The target is a ParE-like toxin from a type II ParDE toxin-antitoxin system of Anaeroplasma, possibly a single domain of it. The binder is a nanobody.

Target: MIYSYELTDLVIKDIDDTLNYISNKLCNKKAAIDLMNNIEACINNICAFPLSYSNCNYYLIKDDSIRHAVIKNYILVFKIYDNKIIFLRFKYSKQNKIL

Starting nanobody: QVQLVESGGGLVQAGGSLRLSCAVSGRTSRPYYAGWFRQAPGKEREFVATIIWSGTFTLYADSVKGRFTISRDTAKNMVFLQMNSLKIEDTALYYCAVGSRFPFSNVPSPGGYDYWGQGTQVTVSS

Predicted structure:
Amino acid sequence: MIYSYELTDLVIKDIDDTLNYISNKLCNKKAAIDLMNNIEACINNICAFPLSYSNCNYYLIKDDSIRHAVIKNYILVFKIYDNKIIFLRFKYSKQNKIL
Amino acid sequence: QVQLVESGGGLVQAGGSLRLSCAVSGRTSRPYYAGWFRQAPGKEREFVATIIWSGTFTLYADSVKGRFTISRDTAKNMVFLQMNSLKIEDTALYYCAVGSRFPFSNVPSPGGYDYWGQGTQVTVSS
Repeated sequence: MIYSYELTDLVIKDIDDTLNYISNKLCNKKAAIDLMNNIEACINNICAFPLSYSNCNYYLIKDDSIRHAVIKNYILVFKIYDNKIIFLRFKYSKQNKIL
Repeated sequence: QVQLVESGGGLVQAGGSLRLSCAVSGRTSRPYYAGWFRQAPGKEREFVATIIWSGTFTLYADSVKGRFTISRDTAKNMVFLQMNSLKIEDTALYYCAVGSRFPFSNVPSPGGYDYWGQGTQVTVSS
């Protein structure tokens, strides 16, 4: 069974800001496209095997349905609902707390 | 269900400019990326440009880079293609398309888009 998914406004902004930084500020369009491909592959795997990912206390609330995945130097935070995955945040892993 | 309506096509001399518009309406509230494709008679539909989310990340086909500019107004749900320095080989039916989920890896491919307009004709004469 494959979960459906939804991107929040926040995760869309997080990803958009990151891709823009890599492509335009670092002038590395190929790295931005590569990261975009890695994000897609990660989303697909999360939707197939969401429970294979570690719990995450992103909102300072204990919630076993909130998990994260590592993509290169970034993390993708998501929440598991019935048969839907909600993607919450996309952050550089060394940012000041993923919270 | 999303509906897309293109406008702004027409006949223009080589070296001229046109601005295409795409009105995005319907029940899905959030297209994640929008693009322009074109198809000349007897050819496959080819990628022109795409803009992702709020508009800070763009991709262009090599054949139009530096001449065409994609933009969007997310508040009005509009997507635009400014076409400058038009060439005869730019003659085609231009389609607006939106993708809402997948695939980031297929952004320059027609298969990455869930909804399509009916197209607007651009004809460039010598």

The site is a largely helical face of the toxin, where hydrophobic residues such as Ile15, Leu19, Ile33 and Met36 lie among polar ones such as Asp16, Lys29 and Glu40. Strand residues Tyr5 and Leu7 adjoin it.

All structures here are computed, and every verdict on binding comes from a prediction, not a measurement. Numbering runs sequentially along each chain rather than by an antibody scheme. Substitutions are always in the nanobody, and each mutant is compared with the parent sequence, the best design so far. The starting parent has no reliably modelled binding position.

## Mutant 1: CDR2

What happens when Ser54Pro, Gly55Ala and Leu59Trp are combined? The mutant ranks worse. These substitutions are likely to stiffen the loop and add bulk, but neither design docks convincingly, so no contact explains the difference.

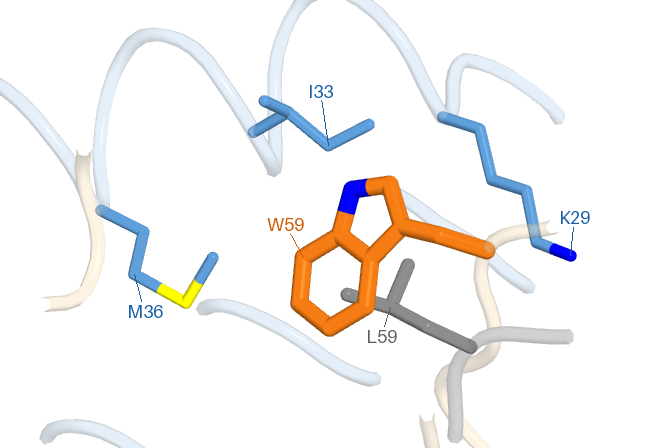
Leu59Trp near target Lys29, Ile33 and Met36, with the old side chain gray, the new one orange and target residues blue. Each close-up shows one of several predicted models, with close polar atoms joined by dashes; the discussion ignores those that don't recur across predictions.

## Mutant 2: CDR2 and CDR3

How do Phe57Pro in CDR2 and Ser105Tyr and Val107Ile in CDR3 fare? Predicted affinity decreases. One loop loses an aromatic ring and the other gains one, but the binding position stays uncertain and the cause cannot be traced.

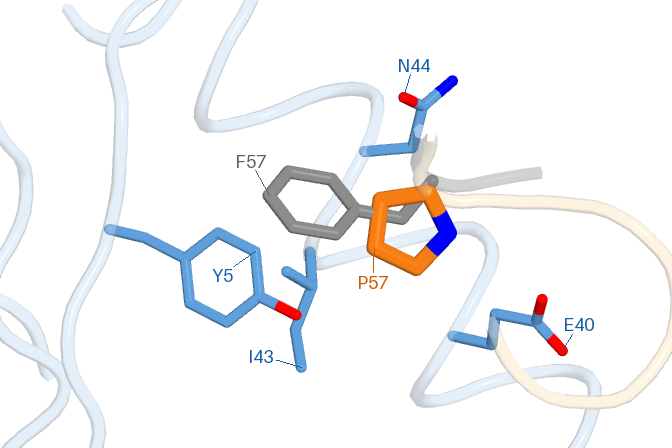
Phe57Pro in an overlay with target Tyr5, Glu40, Ile43 and Asn44.

## Mutant 3: positions 57 and 101

What follows from Phe57Ser in CDR2 with Arg101Gln in CDR3? The predicted effect is negative. Small or neutral polar groups replace a ring and a positive charge, again with no trustworthy contacts to compare.

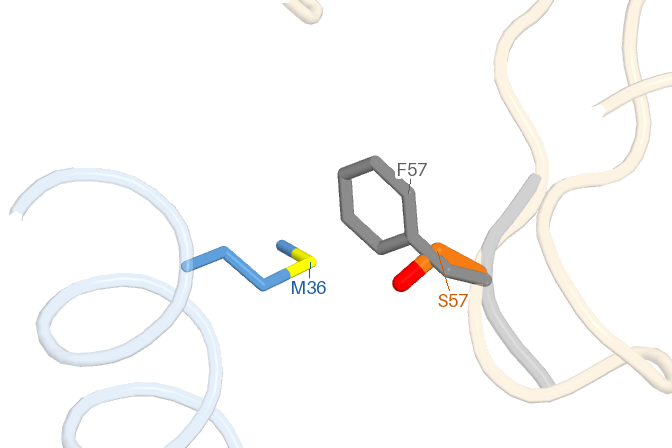
Phe57Ser in an overlay with target Met36.

## Mutant 4: positions 30 and 58

Do Arg30His in CDR1 and Thr58Asp in CDR2 make a difference? The ranking is essentially unchanged. The nanobody becomes more negative and still has no dependable placement, so the starting sequence remains the parent.

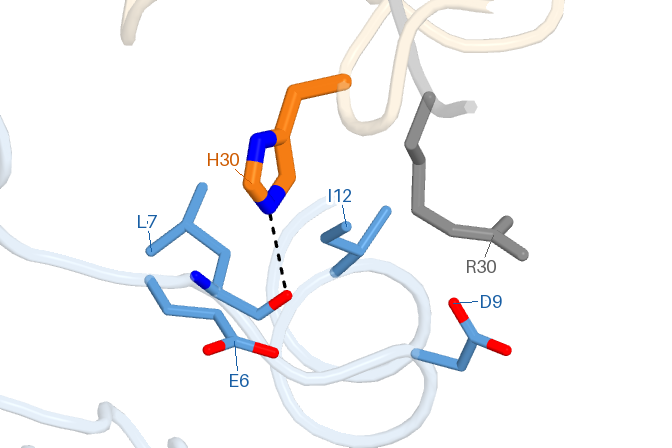
Arg30His near target Glu6, Leu7, Asp9 and Ile12.

## Mutant 5: position 105

What does Ser105Phe do alone in CDR3? The modelled interface improves, and this mutant becomes the parent sequence. A credible complex now appears, with the new ring against target Glu40. Glutamate has a nonpolar stretch below its charge, which a ring can plausibly cover better than a small serine can.

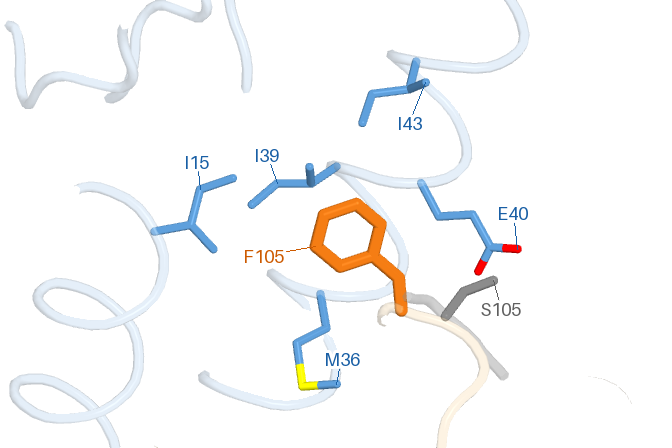
Ser105Phe in an overlay with target Ile15, Met36, Ile39, Glu40 and Ile43.

## Mutant 6: three neighbours in CDR3

How does the loop respond to Phe105Pro, Asn106Gly and Val107Phe? Predicted affinity increases, and all three are carried forward. Pro105 keeps the contact with target Glu40, so that contact does not require a ring of the aromatic kind. Gly106 grazes target Asn37, where Asn106 had no stable partner. Val107 lay against target Met36, while Phe107 covers both Met36 and Ile33 and makes a backbone hydrogen bond to Asn37.

Other contacts rearrange too. Binder Phe102 gains target Leu7 and Ile15 and a backbone hydrogen bond to Tyr5. Meanwhile binder Phe57, Pro103 and Phe104 leave target Met36, Tyr5 and Ile15, respectively. A reshaped loop may cover the hydrophobic surface better, though no single substitution can take the credit.

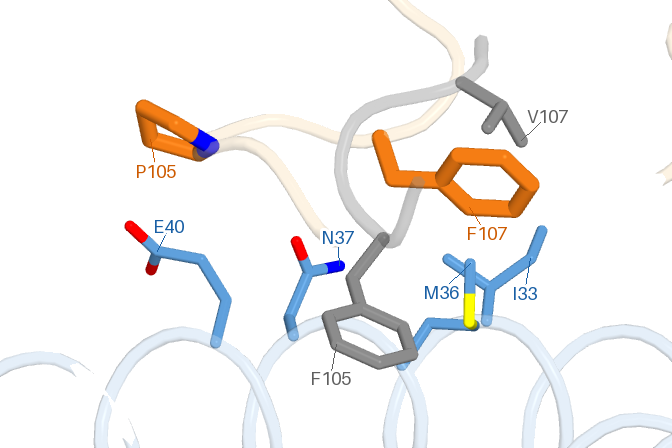
Val107Phe and Phe105Pro in an overlay with target Ile33, Met36, Asn37 and Glu40.

## Mutant 7: positions 56, 57 and 107

What is the effect of Thr56Gln, Phe57Lys and Phe107Trp? The mutant ranks far worse and loses its defined binding position. In the parent, Thr56 hydrogen-bonds to target Asp16 and Asn20. Phe57 rests on target Leu19, Asn20 and Ala32, with a backbone hydrogen bond to Asp16. A longer polar side chain, a charge on that patch or a larger ring at 107 could each spoil the fit.

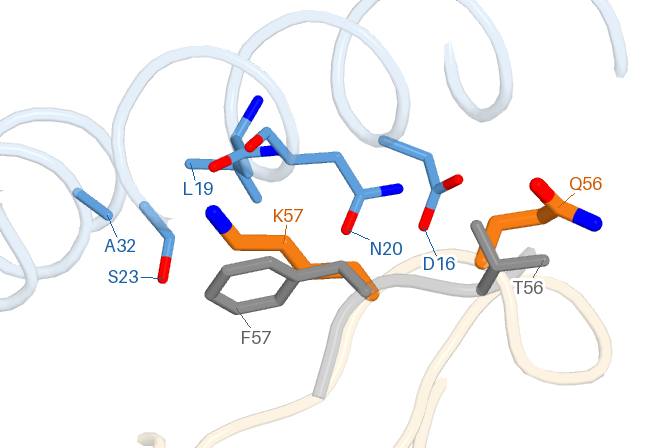
Phe57Lys and Thr56Gln in an overlay with target Asp16, Leu19, Asn20, Ser23 and Ala32.

## Mutant 8: positions 55, 57 and 107

And what of Gly55Lys, Phe57Tyr and Phe107Leu? The modelled interface deteriorates sharply, leaving no reliable complex. Gly55 skims target Asp16 in the parent, but an opposite charge here does not rescue the combination. Tyrosine adds a hydroxyl to the ring that lay on target Leu19, and leucine offers less surface for target Ile33 and Met36. Their separate costs are unknown.

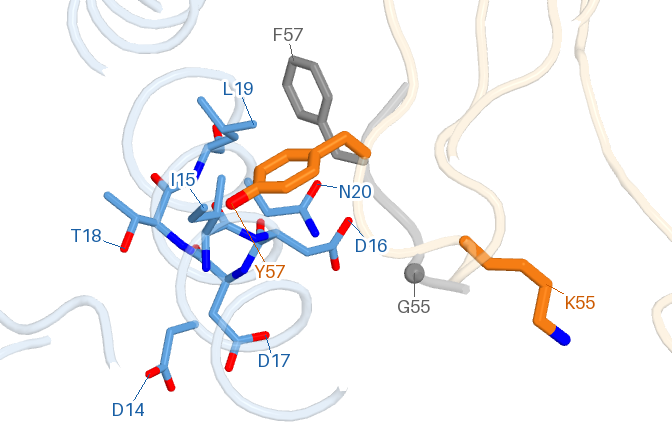
Phe57Tyr and Gly55Lys in an overlay with target Ile15, Asp16, Leu19 and Asn20.

## Mutant 9: position 57

What does Phe57Glu do by itself? Predicted affinity decreases steeply, and the nanobody no longer docks convincingly. This single substitution isolates position 57. The likely reason is that it removes the ring covering target Leu19 and Ala32, while also placing a negative charge near target Asp16.

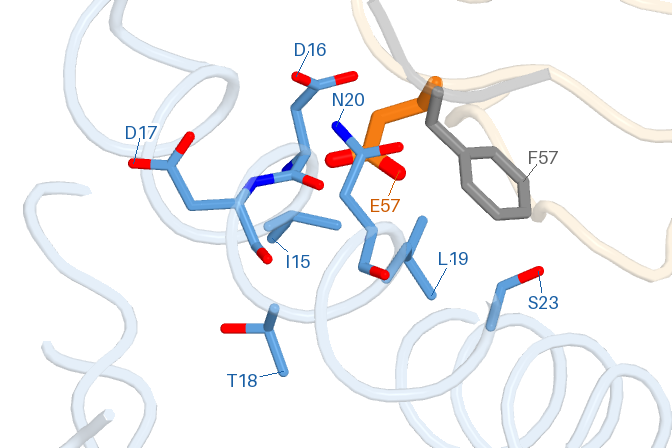
Phe57Glu in an overlay with target Asp16, Leu19, Asn20 and Ser23.

## Mutant 10: positions 103 and 107

How do Pro103Asn and Phe107Thr compare with the parent? The predicted effect is negative. Pro103 sat against target Ile39, Glu40 and Ile43, whereas asparagine only brushes Glu40. Thr107 keeps none of the contacts made by Phe107. Binder Phe102 moves from target Ile15 and Met36 to Ile39 and Ile43, and binder Phe57 picks up Met36. This apparently cannot make up for turning two nonpolar side chains polar.

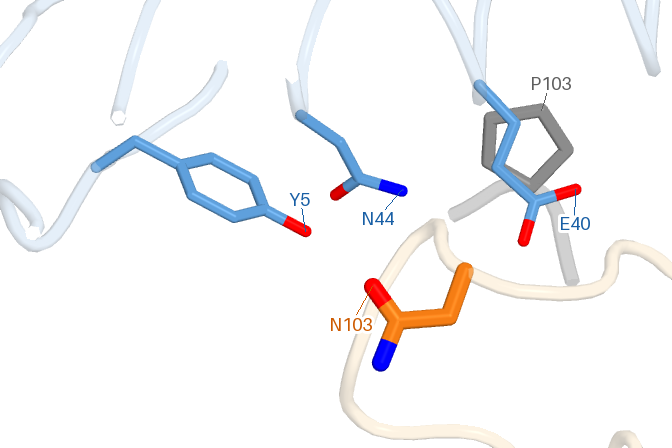
Pro103Asn in an overlay with target Tyr5, Glu40 and Asn44.

## Mutant 11: positions 57 and 104

What comes of pairing Phe57His with Phe104Arg? The design ranks much worse, and its placement becomes uncertain. Phe104 only lightly touched target Asn37 and Glu40, while Phe57 was well engaged. The smaller, more polar histidine ring probably suits target Leu19 and Ala32 poorly, although the arginine may also contribute.

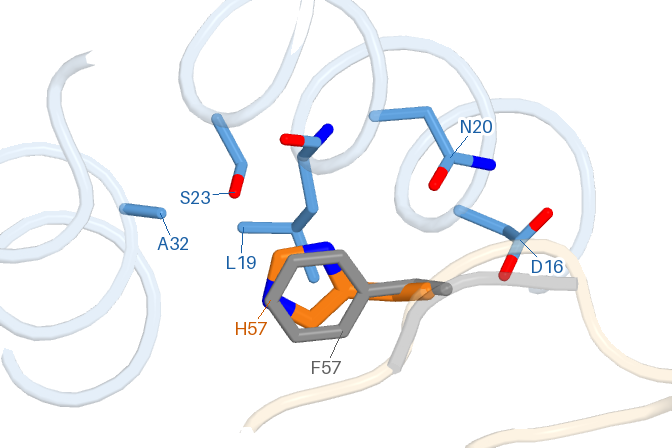
Phe57His in an overlay with target Asp16, Leu19, Asn20, Ser23 and Ala32.

## Mutant 12: positions 52 and 59

What do Ile52Pro and Leu59Ile do to CDR2? The predicted effect is strongly negative, with no dependable complex remaining. In the parent, Ile52 leans on target Asp16, and Leu59 on target Lys29 and Ile33. Proline removes a backbone hydrogen-bond donor, and isoleucine branches closer to the backbone than leucine. Either could disturb the fit without adding polarity.

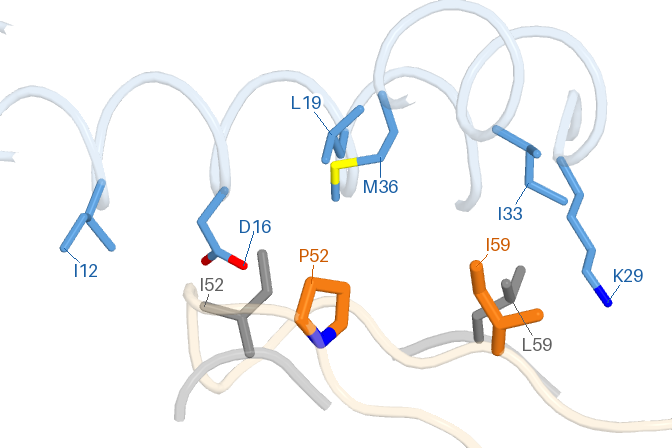
Leu59Ile and Ile52Pro near target Ile12, Asp16, Leu19, Lys29, Ile33 and Met36.

## Mutant 13: positions 59 and 102

How do Leu59Val and Phe102Met perform? Predicted affinity decreases greatly, although a complex still forms in the model. The shorter Val59 keeps target Ile33 but no longer packs against Lys29. Met102 merely skims target Tyr5, Glu40 and Asn44, giving up the backbone bond to Tyr5 and the packing on Leu7, Ile15 and Met36.

Target Lys29 also loses its backbone hydrogen bond with framework Tyr60 and its salt bridge with framework Asp62, and binder Ile52 leaves target Asp16. New contacts from binder Thr58 to Lys29 and binder Phe57 to Met36 do not compensate. Shape seems to matter as well as hydrophobicity.

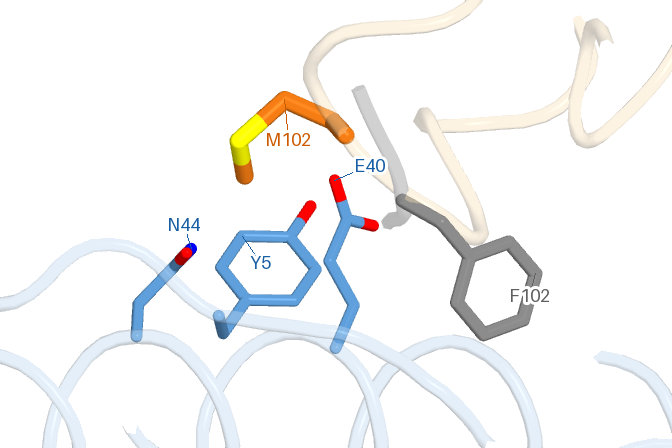
Phe102Met in an overlay with target Tyr5, Glu40 and Asn44.

## Mutant 14: position 31

What does Pro31Arg change in CDR1? The modelled interface deteriorates badly, and the binding position is lost. Pro31 has no lasting target contact, so its contacts do not explain this. Proline may hold the loop in shape, or the large charged arginine may be hard to accommodate.

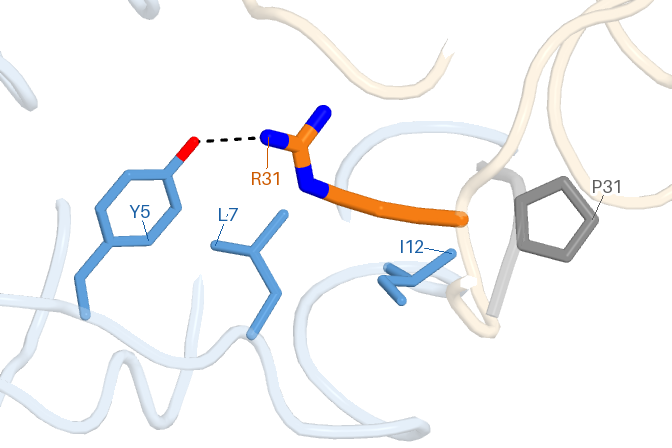
Pro31Arg near target Tyr5, Leu7 and Ile12.

## Mutant 15: positions 30 and 33

What about Arg30Pro and Tyr33Leu, also in CDR1? The mutant ranks better and becomes the parent sequence. Position 30 gives up a salt bridge with target Asp9, binder position 33 has no persistent target contact before or after, and binder Phe107 loses target Ile33. The contacts therefore do not account for the gain, which might come from a more favorable loop shape.

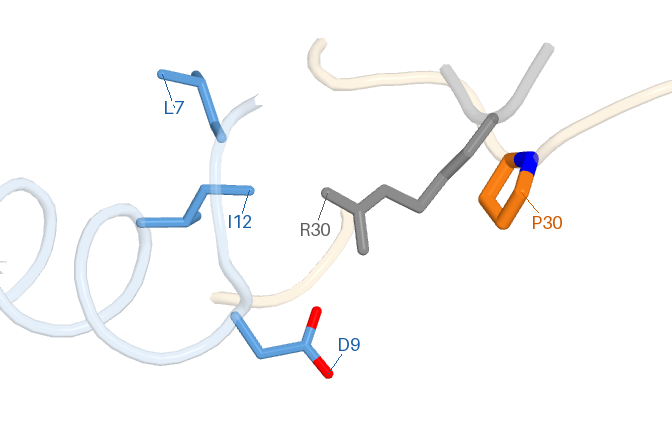
Arg30Pro near target Leu7, Asp9 and Ile12.

## Mutant 16: position 104

How does Phe104Ile affect CDR3? The predicted effect is positive, and the substitution is kept. Both side chains only graze target Asn37 and Glu40. Elsewhere, binder Phe107 regains target Ile33, while binder Pro105 comes off Glu40. The benefit may be indirect, with the smaller side chain letting the loop settle differently.

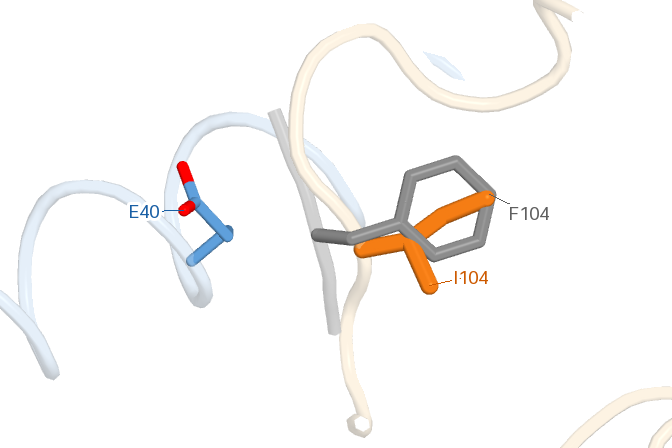
Phe104Ile near target Glu40.

## Mutant 17: positions 54, 59 and 102

What results from Ser54Gly, Leu59His and Phe102Asn? Predicted affinity decreases, and the nanobody shifts on the target. Position 54 loses its faint touch on target Ile12, and His59 holds target Ile33 but not Lys29. Asn102 lies against target Tyr5 alone, without the backbone bond or the packing on Leu7, Ile12, Ile15 and Met36. Binder Pro103 also leaves target Met36 and Ile39.

Binder Tyr32, Phe57 and Thr58 gain target Met36, Ile33 and Lys29, respectively, but this is not enough. A small polar amide is probably a poor replacement for a ring among so many hydrophobic residues.

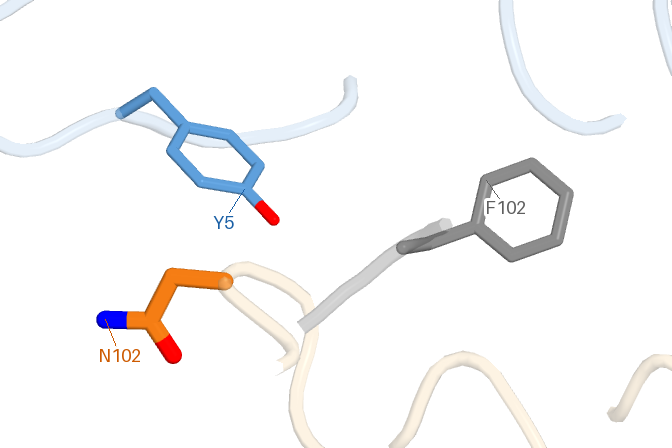
Phe102Asn in an overlay with target Tyr5.

## The resulting design

The best design is mutant 16, which carries Arg30Pro, Tyr33Leu, Phe104Ile, Ser105Pro, Asn106Gly and Val107Phe. It ranks far better than the start, and its interface is predicted with confidence.

Sequence: QVQLVESGGGLVQAGGSLRLSCAVSGRTSPPYLAGWFRQAPGKEREFVATIIWSGTFTLYADSVKGRFTISRDTAKNMVFLQMNSLKIEDTALYYCAVGSRFPIPGFPSPGGYDYWGQGTQVTVSS

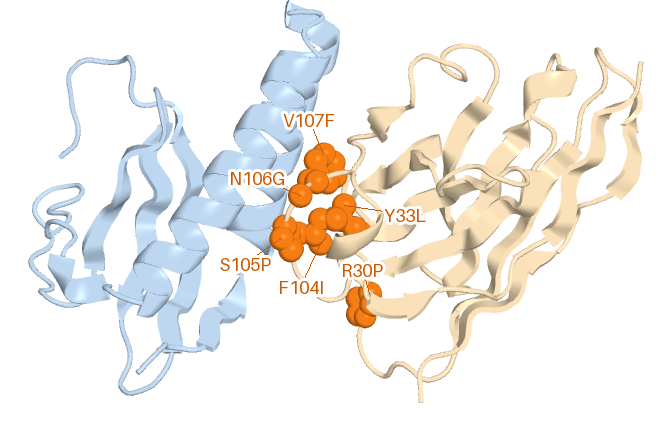
The whole complex, with the target pale blue, the binder pale orange and side chains that differ from the start as orange spheres.

## What this target wants

The predictions favor hydrophobic packing from CDR2 and CDR3, supported by polar contacts. Phenylalanine suits binder position 57 over target Leu19 and Ala32, position 102 over Leu7, Ile12, Ile15 and Met36, and position 107 over Ile33 and Met36. Binder Pro103 covers target Met36, Ile39 and Glu40, Leu59 spans target Lys29 and Ile33, and binder Tyr32 and Ile52 rest on target Ile12 and Asp16, respectively.

Around these, binder Thr56 hydrogen-bonds to target Asp16 and Asn20, framework Tyr60 and Asp62 hold target Lys29, and binder Arg101 forms a salt bridge with target Glu40. The models also favor keeping Pro31 and using isoleucine at 104, though neither makes a firm contact, while the salt bridge to target Asp9 appears dispensable.

Above all, the predictions argue against a negative charge at binder position 57. They also disfavor polar replacements at 102, 103 and 107, and even similar side chains at 57, 59, 102 and 107, though those were tried only alongside other substitutions.